# A minibinder for ribonuclease VapC9

The target is the archaeal ribonuclease VapC9.

Target sequence: MKKILLDANFLLLPFESKLDLFGEIERIVGEPHSFFTTKSVKLELERFADLKNKKAVAAGCALSYLLPKIALIEDAGYADDSLFALAKKEKFIVCTNDAGLRSRLRAEKIPTIIMRNHKLALL

Starting binder: DEEAKEDFRLIERLIEIVKEVSKDDKKVKKRMKKNIITYIKDILKESKNEKNKEKYKKLLEIAEKL

In silico complex, binder last:
Amino acid sequence: MKKILLDANFLLLPFESKLDLFGEIERIVGEPHSFFTTKSVKLELERFADLKNKKAVAAGCALSYLLPKIALIEDAGYADDSLFALAKKEKFIVCTNDAGLRSRLRAEKIPTIIMRNHKLALL
Amino acid sequence: DEEAKEDFRLIERLIEIVKEVSKDDKKVKKRMKKNIITYIKDILKESKNEKNKEKYKKLLEIAEKL
């Protein structure tokens, strides 16, 4: 069972583009898997939803539509740090485009899903 | 101008997703609909471009019928 860990910006993708997030991850991973995110990511999305811009409306929709379909991991602290710590402790595939988090994951040889040229890729 | 185009794409995408939400998720559908409508109405209060306002009004009509 593969475990897929999603950051906040990845949860916005279905609402900012025509990307079928879960379907594309299923295609790339190609084996049984489960989706996860963290309480800190949920809190980040909630902060986005309080803004007065297009990110806010996308975040509100992500909270309403996507979050109930994903397992929520309790954590504390900064979202990027928590995602990294979880991925080091357990076998996660991490979905992120954040350069800093990607660099940390690469150094630990943790598999990462990114979005490049409107397509998802497993690194 | 480019900002308005991005808004139109976002709103159109969100409307598409609401149409795909299962009828068993009535609370989710209602909340998403409300979020979309609120966003468009807030833009219409501030918008001064009549072409953009007309497109936003069309999208609002579609969203209200979801």
């Amino acid at each position: 069972m593969k475990k897929i860990l999603l950051d906040a910006n990845f949860l916005l993708l279905p609402f900012e583009s025509k990307l079928d997030l879960f379907g594309e991850i299923e295609r790339i991973v190609g084996e049984p898997h489960s989706f996860f995110t963290t309480k800190s990511v949920k809190l980040e999305l909630e902060r986005f939803a309080d803004l007065k811009n297009k990110k806010a409306v996308a975040a509100g929709c992500a909270l309403s539509y996507l979050l109930p379909k994903i397992a929520l991991i309790e954590d504390a602290g900064y979202a990027d740090d928590s995602l990294f710590a979880l991925a080091k402790k357990e076998k996660f595939i991490v979905c992120t485009n954040d350069a800093g988090l990607r660099s940390r994951l690469r150094a630990e040889k943790i598999p990462t899903i990114i979005m490049r040229n409107h397509k998802l890729a497993l690194l | 101008d480019e900002e308005a185009k991005e808004d139109f794409r976002l709103i159109e995408r969100l409307i598409e997703i609401v149409k795909e939400v299962s009828k068993d998720d009535k609370k989710v559908k209602k909340r998403m609909k409300k979020n979309i409508i609120t966003y468009i109405k807030d833009i219409l209060k501030e918008s001064k471009n009549e072409k953009n306002k007309e497109k936003y009004k069309k999208l609002l009509e579609i969203a209200e019928k979801l």

Every structure and outcome here comes from comparing computed predictions, and none is measured.

## Along the binder's two helices

Is binding better after mutating binder glutamate 2 to arginine, or not?

Result: Not better; predicted binding is about the same. Neither side chain keeps steady contact with the target, which probably explains why reversing the charge matters so little. The starting design remains the current lead.

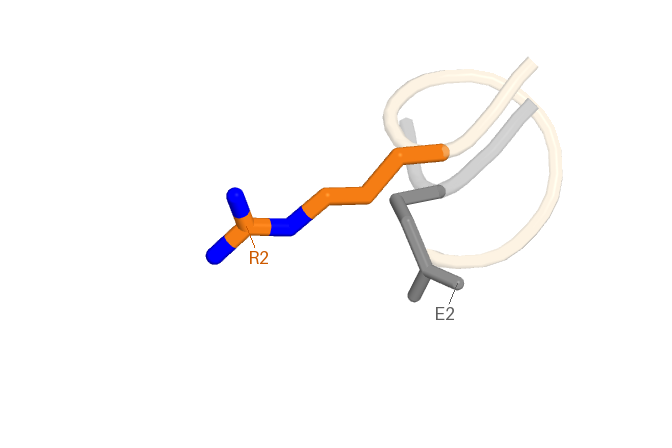
Glutamate 2 to arginine, with the old side chain gray and the new one orange; target residues, blue in close-ups, are too distant to appear here. Throughout, dashed lines are the polar contacts of just the one model drawn; only those that persist from model to model count as bonds in the text.

Is valine 28 to phenylalanine, together with arginine 31 to tryptophan, a neutral change?

Result: No, it is predicted to be detrimental. Binder Val28 rests against target Ser64 and Tyr65, while Arg31 only grazes that serine. The variant cannot be placed with confidence. Two large rings may crowd this spot, though neither can be blamed alone.

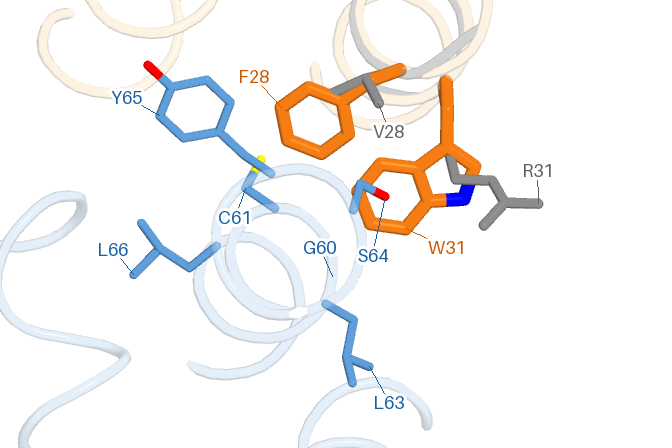
Valine 28 to phenylalanine and arginine 31 to tryptophan, overlaid on the earlier pose near target Ser64 and Tyr65.

How do leucine 10 to proline and leucine 14 to histidine affect binding?

Result: Unfavourably; modelled binding suffers. Binder Leu10 lies against target Lys54 and Val57, and binder Leu14 against target Phe15, Val57 and Cys61. No reliable complex emerges once both are replaced. Proline may disrupt the first helix, and histidine brings polarity to a largely hydrophobic patch.

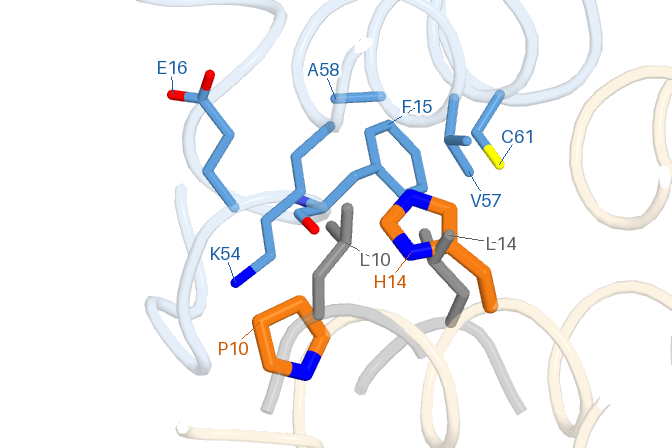
Leucine 10 to proline and leucine 14 to histidine, with target Phe15, Lys54, Val57 and Cys61.

Does arginine 13 to methionine make this a better binder?

Result: Yes, in the prediction it does, and this variant becomes the current lead. Binder Arg13 hydrogen-bonds to the backbone of target Pro14 and Ser17 and leans on Phe15, Ser17 and Lys18. Methionine gives up those bonds, keeps the packing and adds target Glu16.

The neighbours adjust too. Binder Arg9 gains a hydrogen bond to the backbone of target Glu16, while target Lys18 gains packing from binder Ile17 and a salt bridge from binder Glu20. Binder Glu6 loses its salt bridge to target Lys54, and binder Leu10 and Leu14 lose target Val57 and Cys61, respectively. Plausibly, a flexible, uncharged side chain settles beside the positive Lys18 more easily than arginine does.

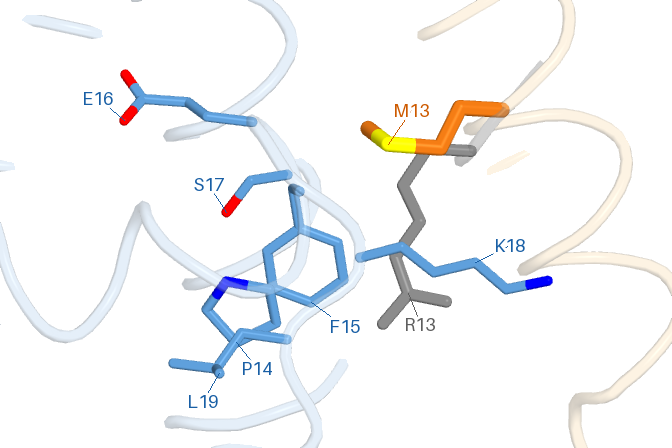
Arginine 13 to methionine, with target Pro14 through Leu19.

## Around target Phe15, Val57 and Tyr65

Which binds more tightly, the current lead or a variant with valine 28 to methionine and methionine 32 to tyrosine?

Result: The current lead, by a wide predicted margin. Binder Val28 touches target Tyr65, and binder Met32 nestles among target Phe15, Cys61 and Tyr65. The variant has no convincing placement, perhaps because this space cannot take extra bulk at one or both positions.

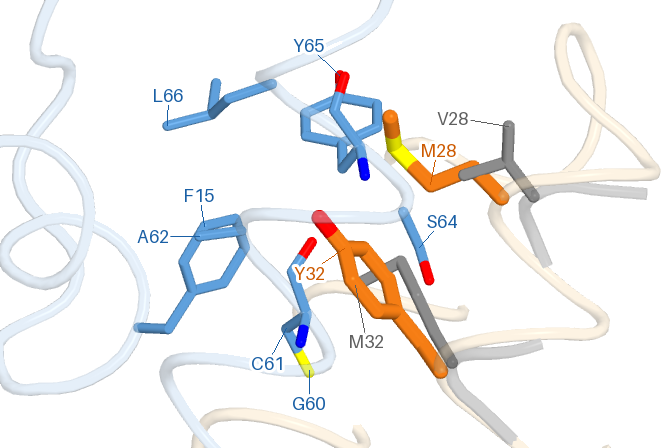
Valine 28 to methionine and methionine 32 to tyrosine, overlaid on the earlier pose near target Phe15, Cys61 and Tyr65.

Is binding better after leucine 14 to valine?

Result: No, it is predicted to be worse. Binder Leu14 reaches target Phe15 and Val57, whereas valine meets only Cys61. Binder Leu10 picks up Phe15 and Val57, and binder Ile17 moves from target Lys18 to Tyr65, but the binder loses its Glu20 salt bridge and Met13's contact with target Glu16. The shorter, branched side chain seems to change how the helix sits.

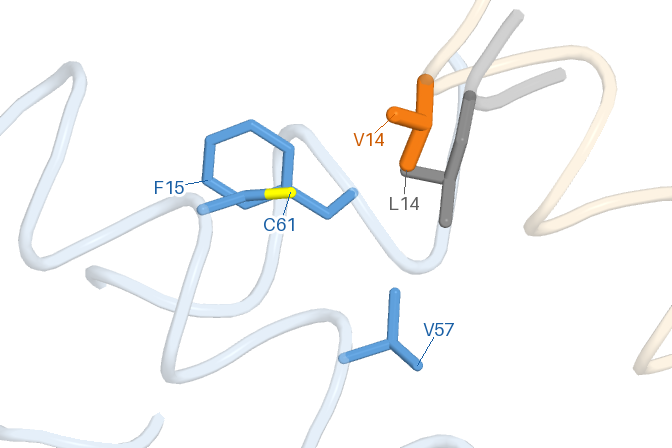
Leucine 14 to valine, with target Phe15, Val57 and Cys61.

Is tyrosine 39 to leucine neutral as far as binding goes?

Result: No, it is computed to be highly detrimental. From the binder's second helix, Tyr39 covers target Asn53, Lys54 and Val57. With leucine, the binder's position becomes uncertain, suggesting that hydrophobicity alone cannot replace the broad ring.

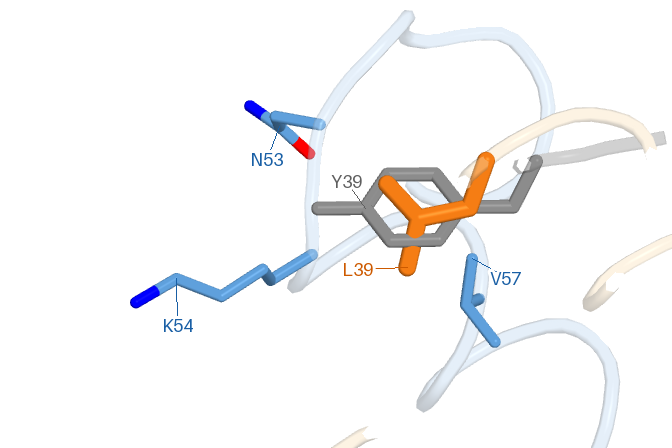
Tyrosine 39 to leucine, with target Asn53, Lys54 and Val57.

What is the effect of aspartate 7 to glutamate combined with methionine 32 to arginine?

Result: Very unfavourable; predicted binding falls sharply. Binder Asp7 only brushes target Lys54, whereas binder Met32 sits against target Phe15, Cys61 and Tyr65. The variant yields no dependable complex. A charge in that hydrophobic patch is the likelier cause, although the pairing leaves this unproven.

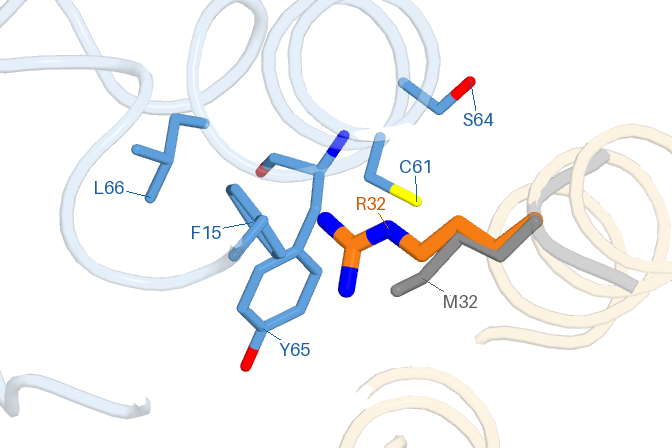
Methionine 32 to arginine, overlaid on the earlier pose near target Phe15, Cys61 and Tyr65.

Do leucine 10 to glutamate and isoleucine 36 to methionine make a better binder?

Result: No, a far worse one by prediction. In the current lead, Leu10 rests on target Lys54 and binder Ile36 hardly reaches target Val57. Glutamate might seem a natural partner for lysine, yet no clear binding arrangement appears. Lost nonpolar packing may be responsible, though either mutation could contribute.

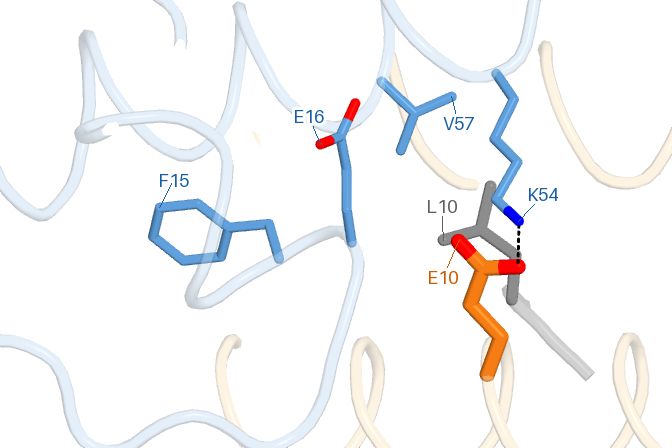
Leucine 10 to glutamate, with target Phe15, Glu16, Lys54 and Val57.

## The first helix beside target Lys18 and Lys54

Which holds the target more tightly, the glutamate 16 to lysine variant or the current lead?

Result: The current lead is predicted to, by far. Binder Glu16 makes only glancing contact with target Lys18, yet the variant cannot be reliably positioned. Repulsion between the lysines is possible, but the contacts do not explain so large an effect.

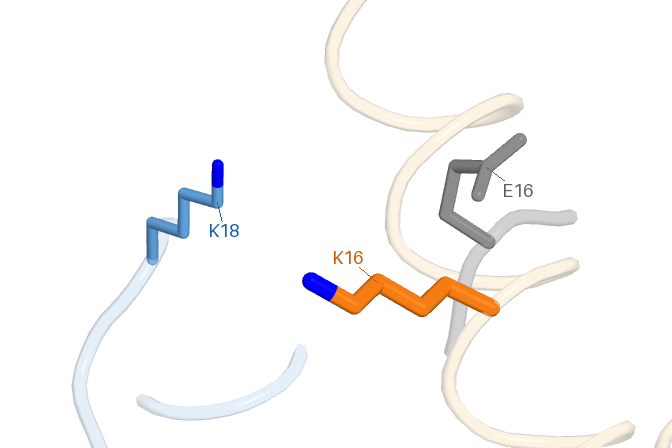
Binder glutamate 16 to lysine, with target Lys18.

Is binding better after leucine 10 to alanine and aspartate 24 to glycine, or not?

Result: It is expected to be much worse. Binder Leu10 contacts target Lys54, while Asp24, in the binder's loop, has no lasting target partner. How the variant would sit is unclear. Alanine removes packing surface and glycine may loosen the loop, so either could matter.

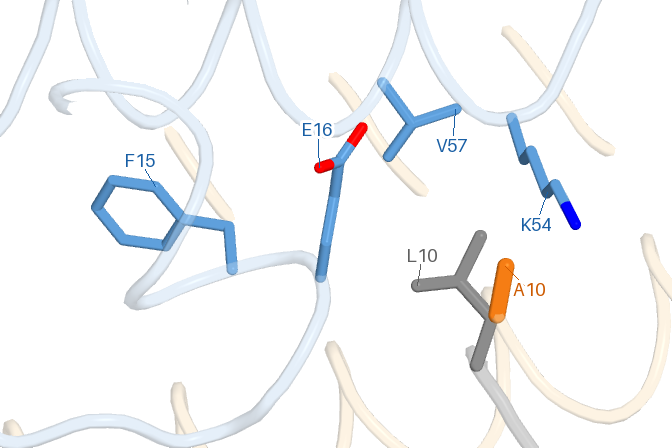
Leucine 10 to alanine, with target Phe15, Glu16, Lys54 and Val57.

Is glutamate 20 to isoleucine a neutral mutation?

Result: No, it is strongly detrimental to modelled binding. Binder Glu20 forms a salt bridge with target Lys18, which isoleucine cannot do, and the variant finds no well-defined position. That charge pair appears to secure this end of the helix.

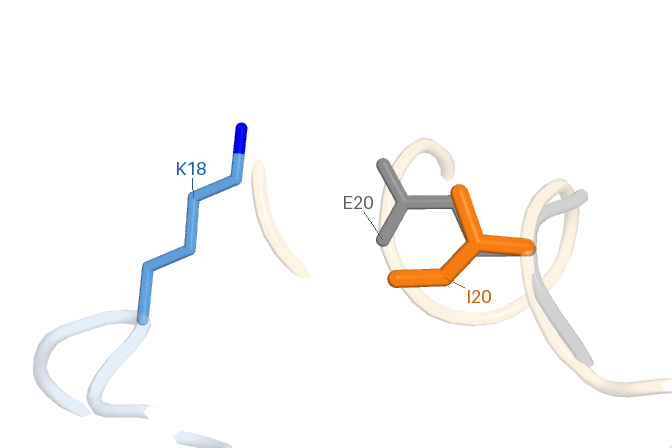
Glutamate 20 to isoleucine, with target Lys18.

What does leucine 10 to aspartate do to binding?

Result: Predicted binding suffers greatly. Binder Leu10's packing against target Lys54 gives way to an unresolved interface, and this time a single mutation is responsible. Aspartate is short, charged and poor at forming helices, any of which could hurt.

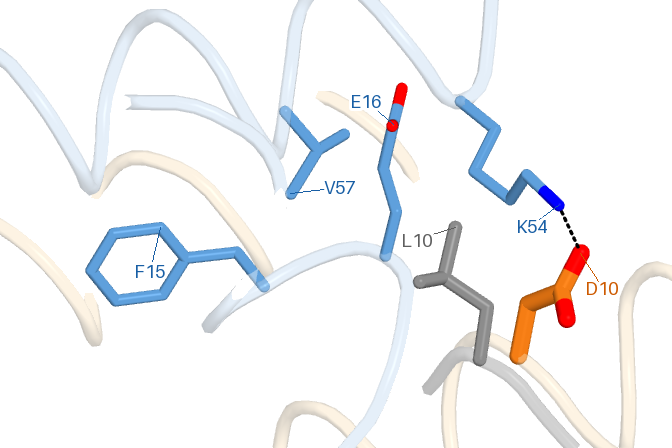
Leucine 10 to aspartate, with target Phe15, Glu16, Lys54 and Val57.

Does leucine 10 to lysine make this a better binder?

Result: No, the prediction is for a far worse one. Without binder Leu10 against target Lys54, there is again no trustworthy placement. Since both charges fare badly, the position probably needs leucine's nonpolar bulk, which suits the hydrocarbon stem of the target's lysine.

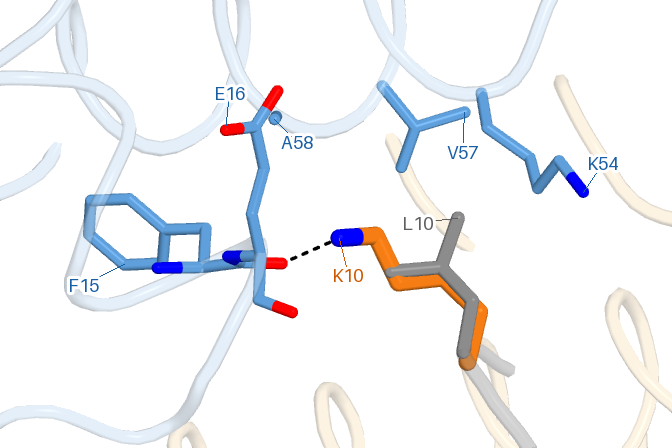
Leucine 10 to lysine, with target Phe15, Glu16, Lys54, Val57 and Ala58.

## The loop and its flanking helices

Which binds more tightly, the current lead or a variant with aspartate 25 to glutamate and valine 28 to alanine?

Result: The variant, by a large predicted margin, and it becomes the current lead. In the binder's loop, Asp25 has no steady partner on the target, but the longer glutamate forms a salt bridge with target Lys69 and lies against Tyr65. Binder Ala28 keeps valine's contact with that tyrosine. Extra reach at 25 and less bulk at 28 may cooperate, but their contributions cannot be separated.

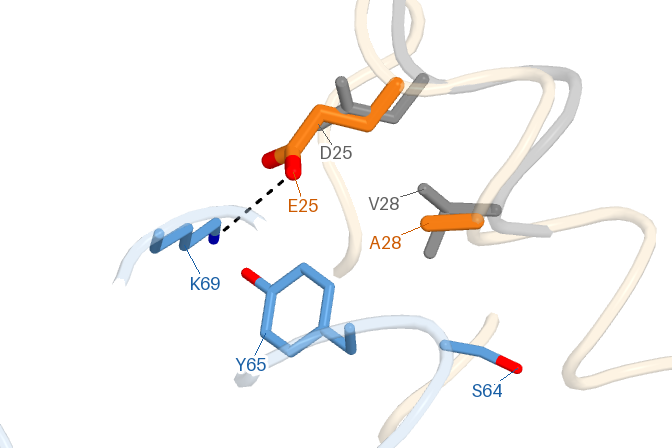
Aspartate 25 to glutamate and valine 28 to alanine, with target Ser64, Tyr65 and Lys69.

Is binding better after aspartate 7 to tryptophan and methionine 13 to histidine?

Result: No, it is computed to be far worse. Where binder Asp7 skims target Lys54, tryptophan spreads over Asn53, Lys54 and Val57, and binder Leu10 regains Val57. Binder His13 hydrogen-bonds to the backbone of target Pro14 and Ser17, as arginine does, but lacks methionine's contact with target Glu16.

The binder also loses Arg9's hydrogen bond and the contacts of Ile17 and Glu20 with target Lys18, all of which arrive with Met13. These losses may outweigh the new contacts, though tryptophan could share the blame.

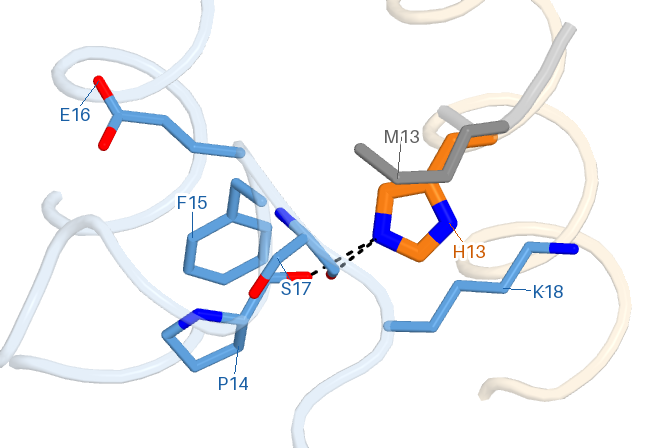
Methionine 13 to histidine, with target Pro14 through Lys18.

Is asparagine 35 to tyrosine a neutral change?

Result: No, it is predicted to be beneficial, and the mutation is kept. Binder Asn35, in the second helix, hydrogen-bonds to the backbone of target Val57 and touches Val57 and Gly60. Tyrosine retains only Gly60, so the contacts alone do not explain the gain. Perhaps its ring covers the flat surface that glycine leaves on the target helix.

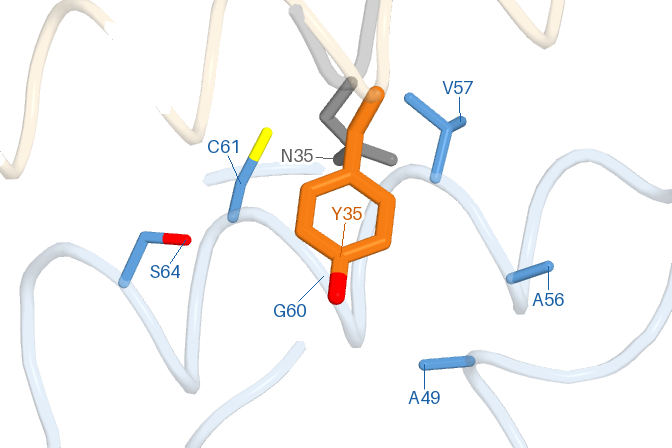
Asparagine 35 to tyrosine, with target Ala56, Val57, Gly60 and Cys61.

## The whole interface

The best design carries arginine 13 to methionine, aspartate 25 to glutamate, valine 28 to alanine and asparagine 35 to tyrosine. It is predicted to bind far better than the start.

Final binder: DEEAKEDFRLIEMLIEIVKEVSKDEKKAKKRMKKYIITYIKDILKESKNEKNKEKYKKLLEIAEKL

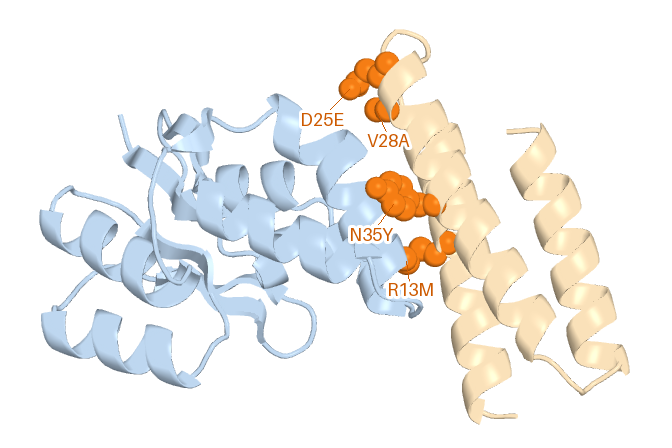
The final complex, with the target pale blue, the binder pale orange and side chains that differ from the start as orange spheres.

The predictions favour a hydrophobic centre. Binder Leu10 meets target Lys54, while binder Met13, Leu14, Ile17 and Met32 surround target Phe15. They also favour aromatic rings on the binder's second helix, with Tyr35 over target Gly60 and Tyr39 across target Asn53, Lys54 and Val57.

At the edges, they favour glutamates at binder positions 20 and 25, paired with target Lys18 and Lys69, and a small residue at binder position 28 beside target Tyr65. The evidence for 25 and 28 comes only from paired mutations.

On the binder, they argue against charge at 10, valine at 14, lysine at 16, and losing the acid at 20 or the ring at 39. More tentatively, they discourage bulk at 28 and a large ring or positive charge at 32.